# Nanobody design against Darcynin from Burkholderia

Target sequence: MTQQTSTPLTVFMLVKTRPEWLGFPVPERFRLLREHIEPILKTHGERVSLRFYDTEFYSARVTDVWVWDAHDRHAYELVVEALRETPFWDRYFDIVEILPGVENAYASNYGEAALSAG

Starting nanobody, numbered sequentially along the chain: QVQLQESGGGLVQAGGSLRLSCAASERYLAINYMGWFRQAPGREREFLAQIDIRTGITYYAESVKDRTTISRDNAKNTVYLEMNNLNADDTGIYFCAAGLLFSSTDPDDVDYWGQGTQVTVSS

The two are predicted to dock like this:
């Protein structure tokens, strides 16, 4: 695979659960994800995907990492606009840090083969 | 909108095998799970198999796990279903299914369905 004309990125949203989220029974937590997050993916999912990692076993500061893969910055920004209208942005979780990255940018900027196949 | 296109259906002899494929539109990044259900005449859709597109981890219905394999080709955005030792009870419409956030064996939780492909097992 050669260079793309757009600049895809992966965004790592490092978050911490808030007490309200922890107070929900597990079935309710899944229902809330379907109610608030799944519609965002149905609307924007051609250009953005989401993976969800549990990190509470390893960190008290960051209990979850939401990993967004996006075609470009604009696609990610549109998702954030939608996400900010849900309770996931600031009621169920605290956003601890947002780390954008470009996969294998070092290799591509120097015209070399990527260290991992994408 | 996501489009799922099944192929590989048709008439199969009892004791034989089927190989179905399902191609997802190349531009739908949000699909995390793809899988297969089937529907025999007069029955509800029945879960068969599902694969996590990212990890390759597979899930099978207990009733078919001994003779069924699901696999993926991420470069082609395609998943495959192979099923061996077919019998008349395997006759039905086979549907490709896609999930955005969660795997699910419940048809009501599937996010996108293909059109379905008929598989008929002759005796």
């Amino acid at each position: 695979m050669t260079q793309q004309t757009s600049t895809p990125l992966t965004v790592f949203m490092l978050v911490k659960t808030r007490p309200e989220w922890l107070g929900f029974p597990v079935p309710e937590r899944f229902r809330l994800l379907r109610e608030h997050i799944e519609p965002i993916l149905k609307t924007h999912g051609e250009r953005v995907s989401l993976r969800f990692y549990d990190t509470e076993f390893y960190s008290a500061r960051v209990t979850d990492v939401w990993v967004w893969d996006a075609h470009d910055r604009h696609a990610y920004e549109l998702v954030v606009e939608a996400l900010r209208e849900t309770p996931f942005w600031d009621r169920y979780f605290d956003i601890v840090e947002i780390l954008p990255g470009v996969e294998n940018a070092y290799a591509s900027n120097y015209g070399e083969a990527a260290l991992s196949a994408g | 909108q996501v489009q799922l296109q099944e192929s590989g259906g048709g008439l199969v002899q009892a004791g034989g095998s089927l190989r179905l494929s399902c191609a997802a539109s190349e531009r739908y990044l949000a699909i995390n799970y793809m899988g297969w259900f089937r529907q025999a005449p007069g029955r509800e859709r029945e879960f068969l198999a599902q694969i996590d597109i990212r990890t390759g981890i597979t899930y099978y219905a207990e009733s078919v796990k001994d003779r069924t394999t699901i696999s993926r080709d991420n470069a082609k955005n395609t998943v495959y279903l192979e099923m061996n030792n077919l019998n008349a009870d395997d006759t039905g419409i086979y549907f490709c299914a896609a999930g955005l956030l969660f795997s699910s064996t419940d048809p009501d939780d599937v996010d996108y369905w293909g059109q379905g492909t008929q598989v008929t097992v002759s005796s």

All structures and binding outcomes here are computed predictions, not experimental measurements.

## CDR1 and CDR2 near the target's Glu46 and Arg51

The first step is E26H+R54T. The binder's Glu26, in CDR1, makes no lasting target contact, while Arg54, in CDR2, lies against the target's like-charged Arg51. Predicted affinity increases, and the pair becomes the baseline. His26 hydrogen-bonds to the target's Glu46, and Thr54 still touches Arg51 without the repulsion. Either change could account for the gain.

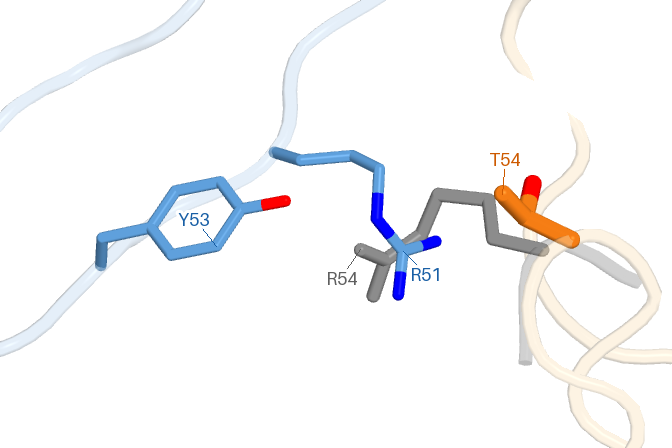
R54T beside target Arg51 and Tyr53, with the old side chain gray, the new one orange and target residues blue. In every panel, a dashed line is a polar contact in that particular model; only those that persist from model to model count as bonds in the text.

Y28Q replaces a CDR1 tyrosine that hydrogen-bonds to the backbone of target Leu41 and Lys42 and rests against Gly45 and Glu46. The mutation is predicted to weaken binding. Gln28 keeps only the Glu46 contact, probably lacking the ring's reach and broad surface.

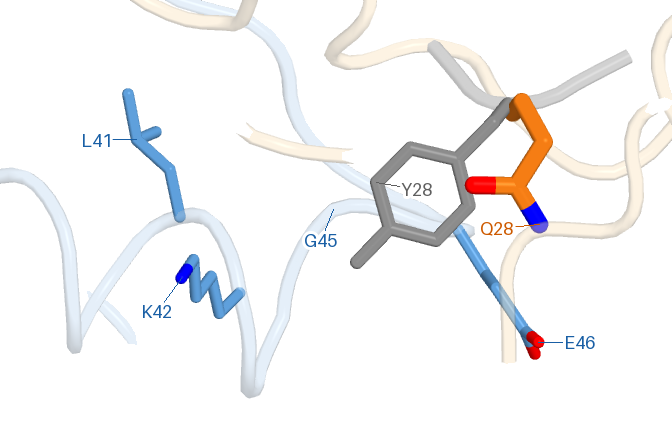
Y28Q with target Leu41, Lys42, Gly45 and Glu46.

Y28K+L101A changes the same tyrosine along with CDR3's Leu101, which nestles among target Ile37, Glu38, Leu41 and Phe52. Predicted affinity decreases sharply. The complex cannot be modelled reliably, so the new contacts are unknown, and the loss could stem from either position.

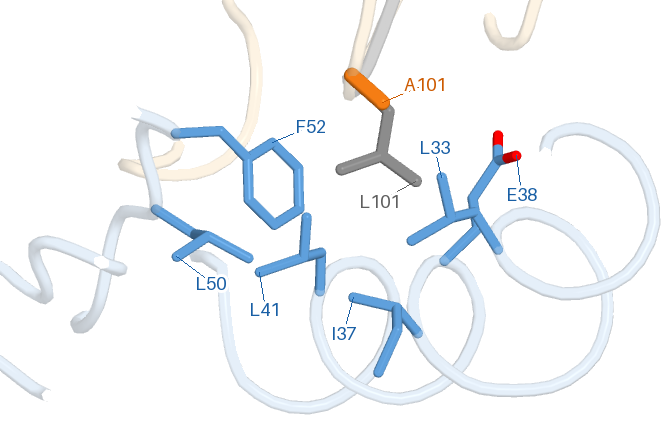
L101A, overlaid on the baseline pose, with target Leu33, Ile37, Glu38, Leu41, Leu50 and Phe52.

In D52Y+D109G, two binder aspartates are replaced: Asp52 in CDR2 forms a salt bridge with target Arg51, and Asp109 in CDR3 forms one with Arg34. The pair is predicted to weaken binding. Tyr52 finds no stable contact, Gly109 only grazes Arg34, and the binder's Asn32 loses its hydrogen bond to the backbone of target Leu50. Losing the charge pairs is a likely cause, though their shares cannot be separated.

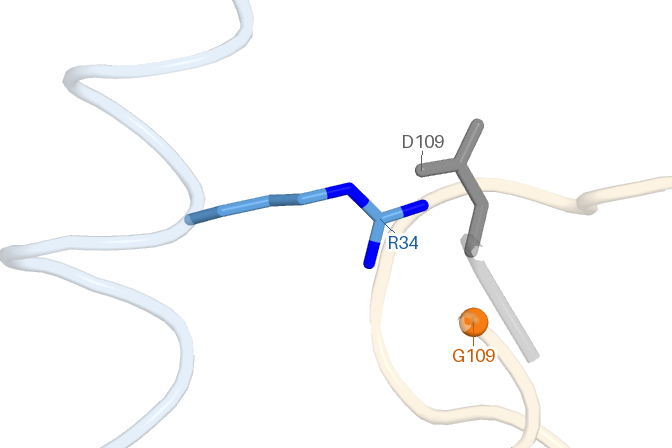
D109G beside target Arg34.

Y28L puts an aliphatic side chain in place of the tyrosine that bonds to the backbone of target Leu41 and Lys42. Predicted affinity decreases. Leu28 makes no consistent target contact, suggesting that hydrophobicity alone cannot replace the ring and its hydroxyl.

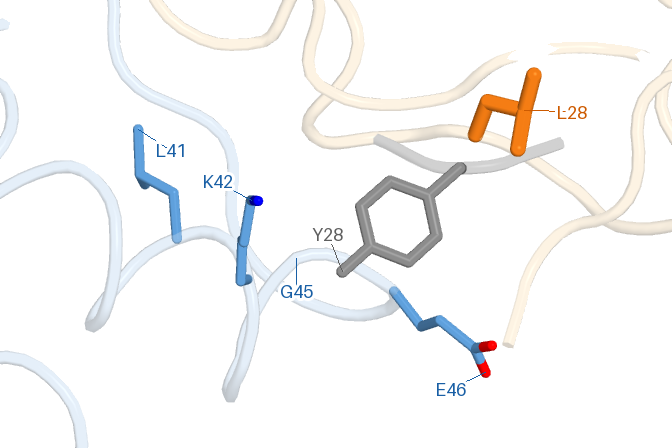
Y28L with target Leu41, Lys42, Gly45 and Glu46.

## CDR3 along the target's helical face

L100V shortens a CDR3 leucine that leans on target Leu41 and Lys42. This step is predicted to weaken binding. Val100 touches Glu38 and Leu41 but no longer Lys42, and the binder's Tyr28 loses its bond to Leu41. Valine may be too short to fill the space beside these residues.

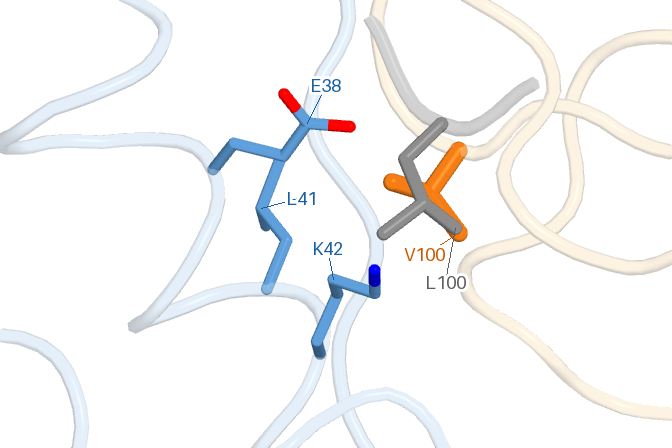
L100V with target Glu38, Leu41 and Lys42.

Next, L101A alone trims the leucine lodged among target Ile37, Glu38, Leu41 and Phe52. Predicted affinity decreases steeply, and no dependable binding geometry emerges. Alanine probably leaves this largely hydrophobic patch unfilled. This mutation would be enough to explain the result for Y28K+L101A, so that step says little about lysine.

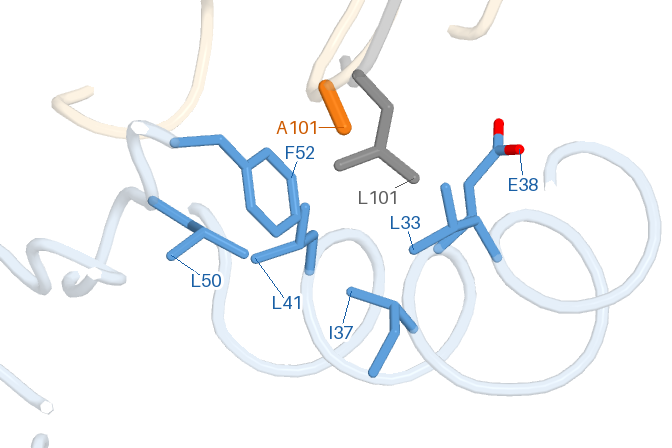
L101A with target Leu33, Ile37, Glu38, Leu41, Leu50 and Phe52.

D111S removes a CDR3 aspartate that forms a salt bridge with target Lys42 but also sits near the negatively charged Glu38. The mutation is predicted to strengthen binding and joins the baseline. Ser111 hydrogen-bonds to Glu38. Turning a repulsion into a hydrogen bond appears to outweigh the lost salt bridge.

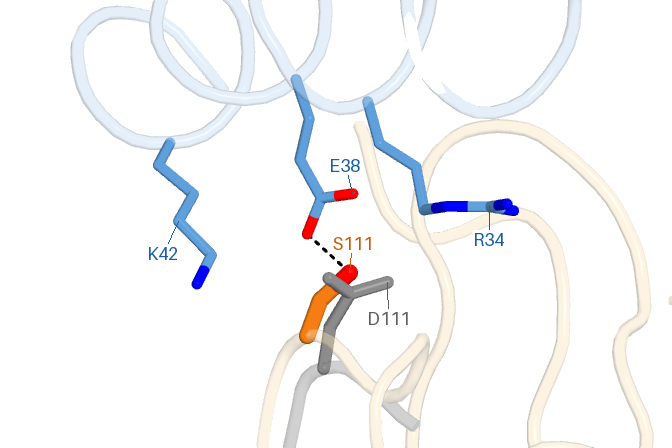
D111S with target Arg34, Glu38 and Lys42.

## CDR1 and CDR3 around the target's Leu41 and Gly45

L29R+A30S alters two CDR1 residues whose backbones hydrogen-bond to that of target Gly45. Leu29 also lies along Arg47, Val48 and Ser49. Predicted affinity decreases. Both backbone bonds survive, and Ser30 reaches Ser49. Arg29 gains a salt bridge to target Asp69 and hydrogen bonds to the backbone of Arg47, Asp69 and Ala70, while the binder's Tyr28 loses its bond to Leu41. The added polar contacts may not repay that loss and the cost of shedding water.

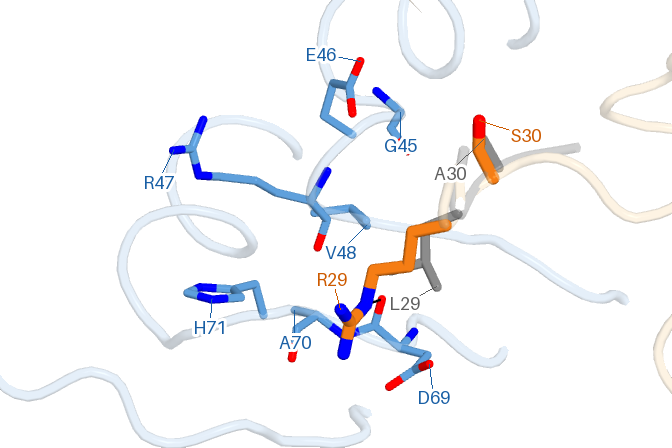
L29R+A30S with target Gly45, Glu46, Arg47, Val48, Asp69, Ala70 and His71.

Y28E+L100K introduces charges at the binder's Tyr28 and Leu100, which both contact target Leu41 and Lys42. The pair is predicted to weaken binding severely, and its placement on the target is uncertain. Lys100 could be repelled by Lys42, but losing the tyrosine may matter as much.

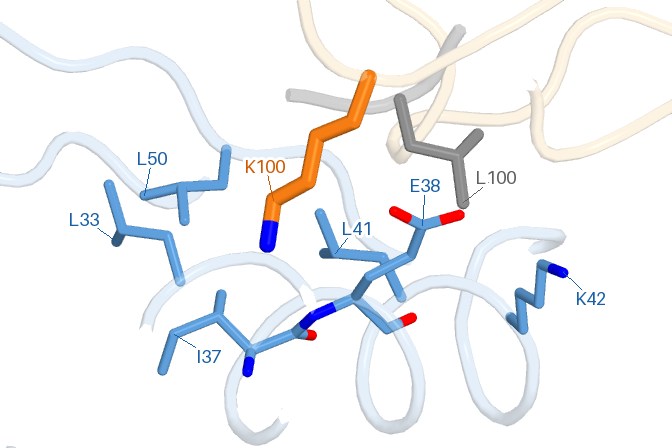
L100K, overlaid on the baseline pose, with target Leu33, Ile37, Glu38, Leu41, Lys42 and Leu50.

R27M+Y28H changes CDR1's Arg27, which only brushes target Glu46, and Tyr28, with its bonds to the backbone of Leu41 and Lys42. Predicted affinity decreases greatly. Met27 is just as peripheral. His28 still rests on Gly45 and Glu46 but makes neither backbone bond, and the binder's His26 loses its hold on Glu46. The shorter ring probably cannot span the tyrosine's distance, although the R27M change may also contribute.

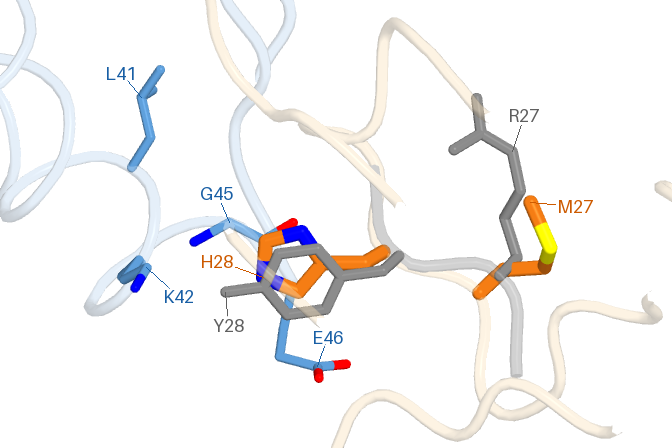
R27M+Y28H with target Leu41, Lys42, Gly45 and Glu46.

L29I+L100M exchanges the binder's Leu29, which meets target Gly45 and Arg47 through Ser49, and Leu100, which meets Leu41 and Lys42. Predicted affinity is essentially unchanged, so the baseline stays. Ile29 reproduces leucine's contacts, Met100 adds Glu38, and the binder's Tyr112 now touches Lys42. Both positions seem to tolerate similar hydrophobic side chains.

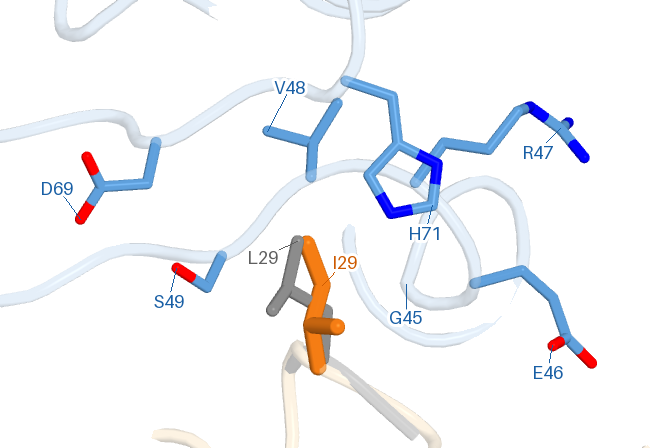
L29I with target Gly45, Glu46, Arg47, Val48, Ser49, Asp69 and His71.

L100Y swaps the leucine against target Leu41 and Lys42 for an aromatic residue. Predicted affinity holds about level, and the mutation is not kept. Tyr100 adds contact with Glu38, but the binder's Ser111 loses its bond to that residue and Leu101 loses touch with target Leu33. These changes may offset each other.

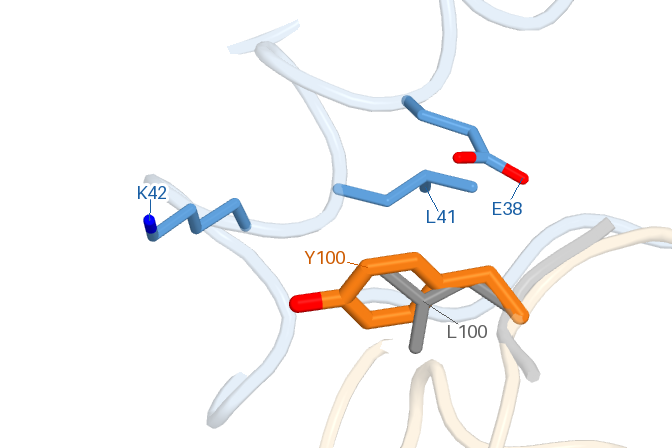
L100Y with target Glu38, Leu41 and Lys42.

## CDR3 and the flanking CDR1 and CDR2 contacts

S103P changes a CDR3 serine that has no persistent target contact. Predicted affinity increases, and the baseline takes on the proline. Pro103 also stays clear of the target, so contacts do not explain the gain. It may stiffen the loop that presents the binder's Leu100, Leu101 and Phe102.

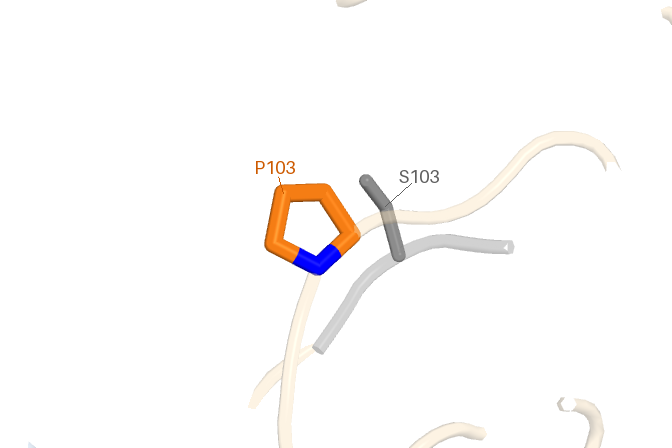
S103P, with no target residue near enough to be drawn.

L29D+L101F replaces the binder's Leu29, at target Gly45, Arg47 and Val48, and Leu101, surrounded by Leu33, Ile37, Glu38, Leu41 and Phe52. This combination is predicted to weaken binding drastically, leaving no trustworthy model of the complex. Aspartate may be costly to bury, or phenylalanine too bulky for its site.

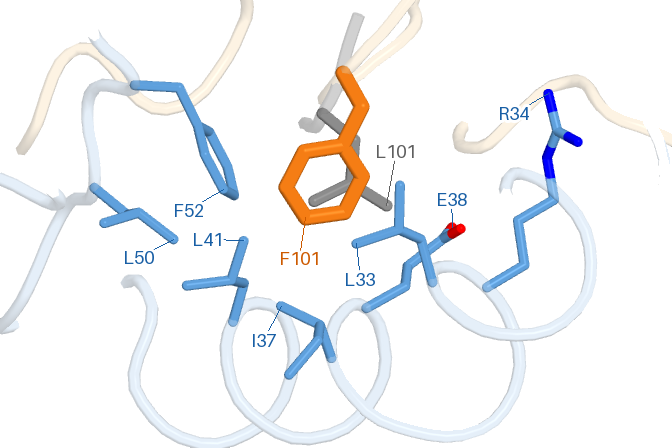
L101F with target Leu33, Arg34, Ile37, Glu38, Leu41, Leu50 and Phe52.

D52E+L100Q lengthens the binder aspartate paired with target Arg51 and places a polar amide where Leu100 meets Leu41 and Lys42. Predicted affinity decreases sharply, and the binding mode is unresolved. Glutamate might misalign the salt bridge, and glutamine might cover Leu41 poorly, but neither is tested alone.

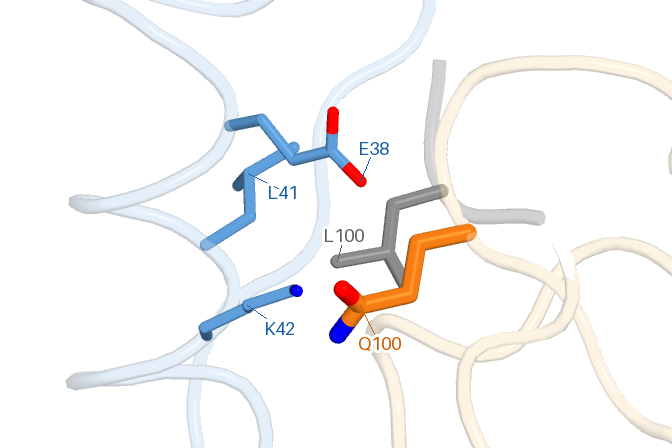
L100Q with target Glu38, Leu41 and Lys42.

H26I replaces the CDR1 histidine that touches and hydrogen-bonds to target Glu46. The mutation is predicted to weaken binding. Ile26 still touches Glu46 but cannot offer it a side-chain hydrogen bond. A new bond from the binder's Tyr28 to the backbone of target Gly45 apparently does not compensate.

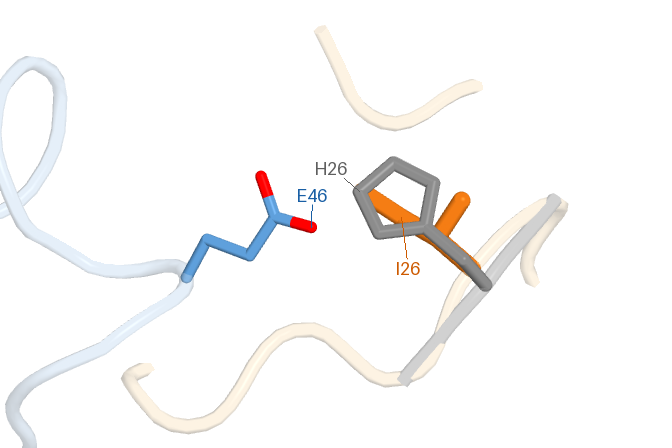
H26I beside target Glu46.

## The resulting interface

The best design carries E26H+R54T+S103P+D111S. Its predicted affinity is far higher than that of the starting nanobody, and its interface is modelled with confidence.

Final sequence: QVQLQESGGGLVQAGGSLRLSCAASHRYLAINYMGWFRQAPGREREFLAQIDITTGITYYAESVKDRTTISRDNAKNTVYLEMNNLNADDTGIYFCAAGLLFPSTDPDDVSYWGQGTQVTVSS

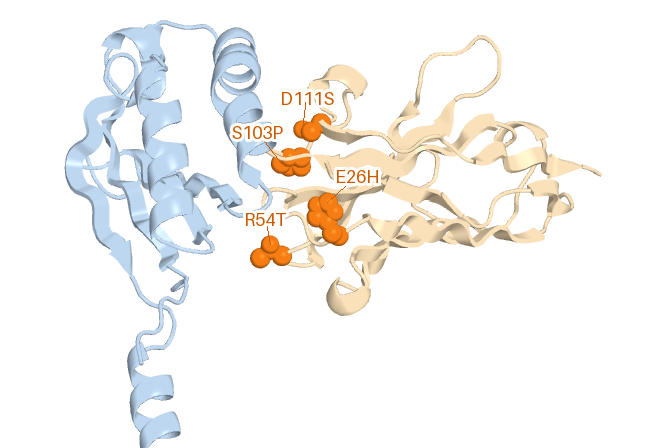
The final complex, with the target pale blue, the binder pale orange and side chains that differ from the start as orange spheres.

The predictions favor a hydrophobic CDR3 segment against the target's helical face. Binder Leu101 fits among target Leu33, Ile37, Leu41 and Phe52, and Phe102 beside it meets Phe30. Binder position 100 prefers a sizeable, largely nonpolar side chain such as leucine, methionine or tyrosine. Proline is favored at binder position 103, perhaps for loop shape.

In CDR1, the predictions favor Tyr28, whose hydroxyl can reach the backbone of target Leu41 and Lys42. Leucine or isoleucine suits binder position 29, with the backbone at 29 and 30 bonded to target Gly45. Around this core, the favored design pairs binder His26 with target Glu46, Ser111 with Glu38, Asn32 and Asp52 with Arg51, and Asp109 with Arg34.

The predictions argue against shrinking binder Leu100 or Leu101, replacing Tyr28, or placing like charges beside target Glu38 and probably Arg51. Charged or strongly polar residues at binder positions 29 and 100 also look unfavorable, though that evidence comes only from paired mutations.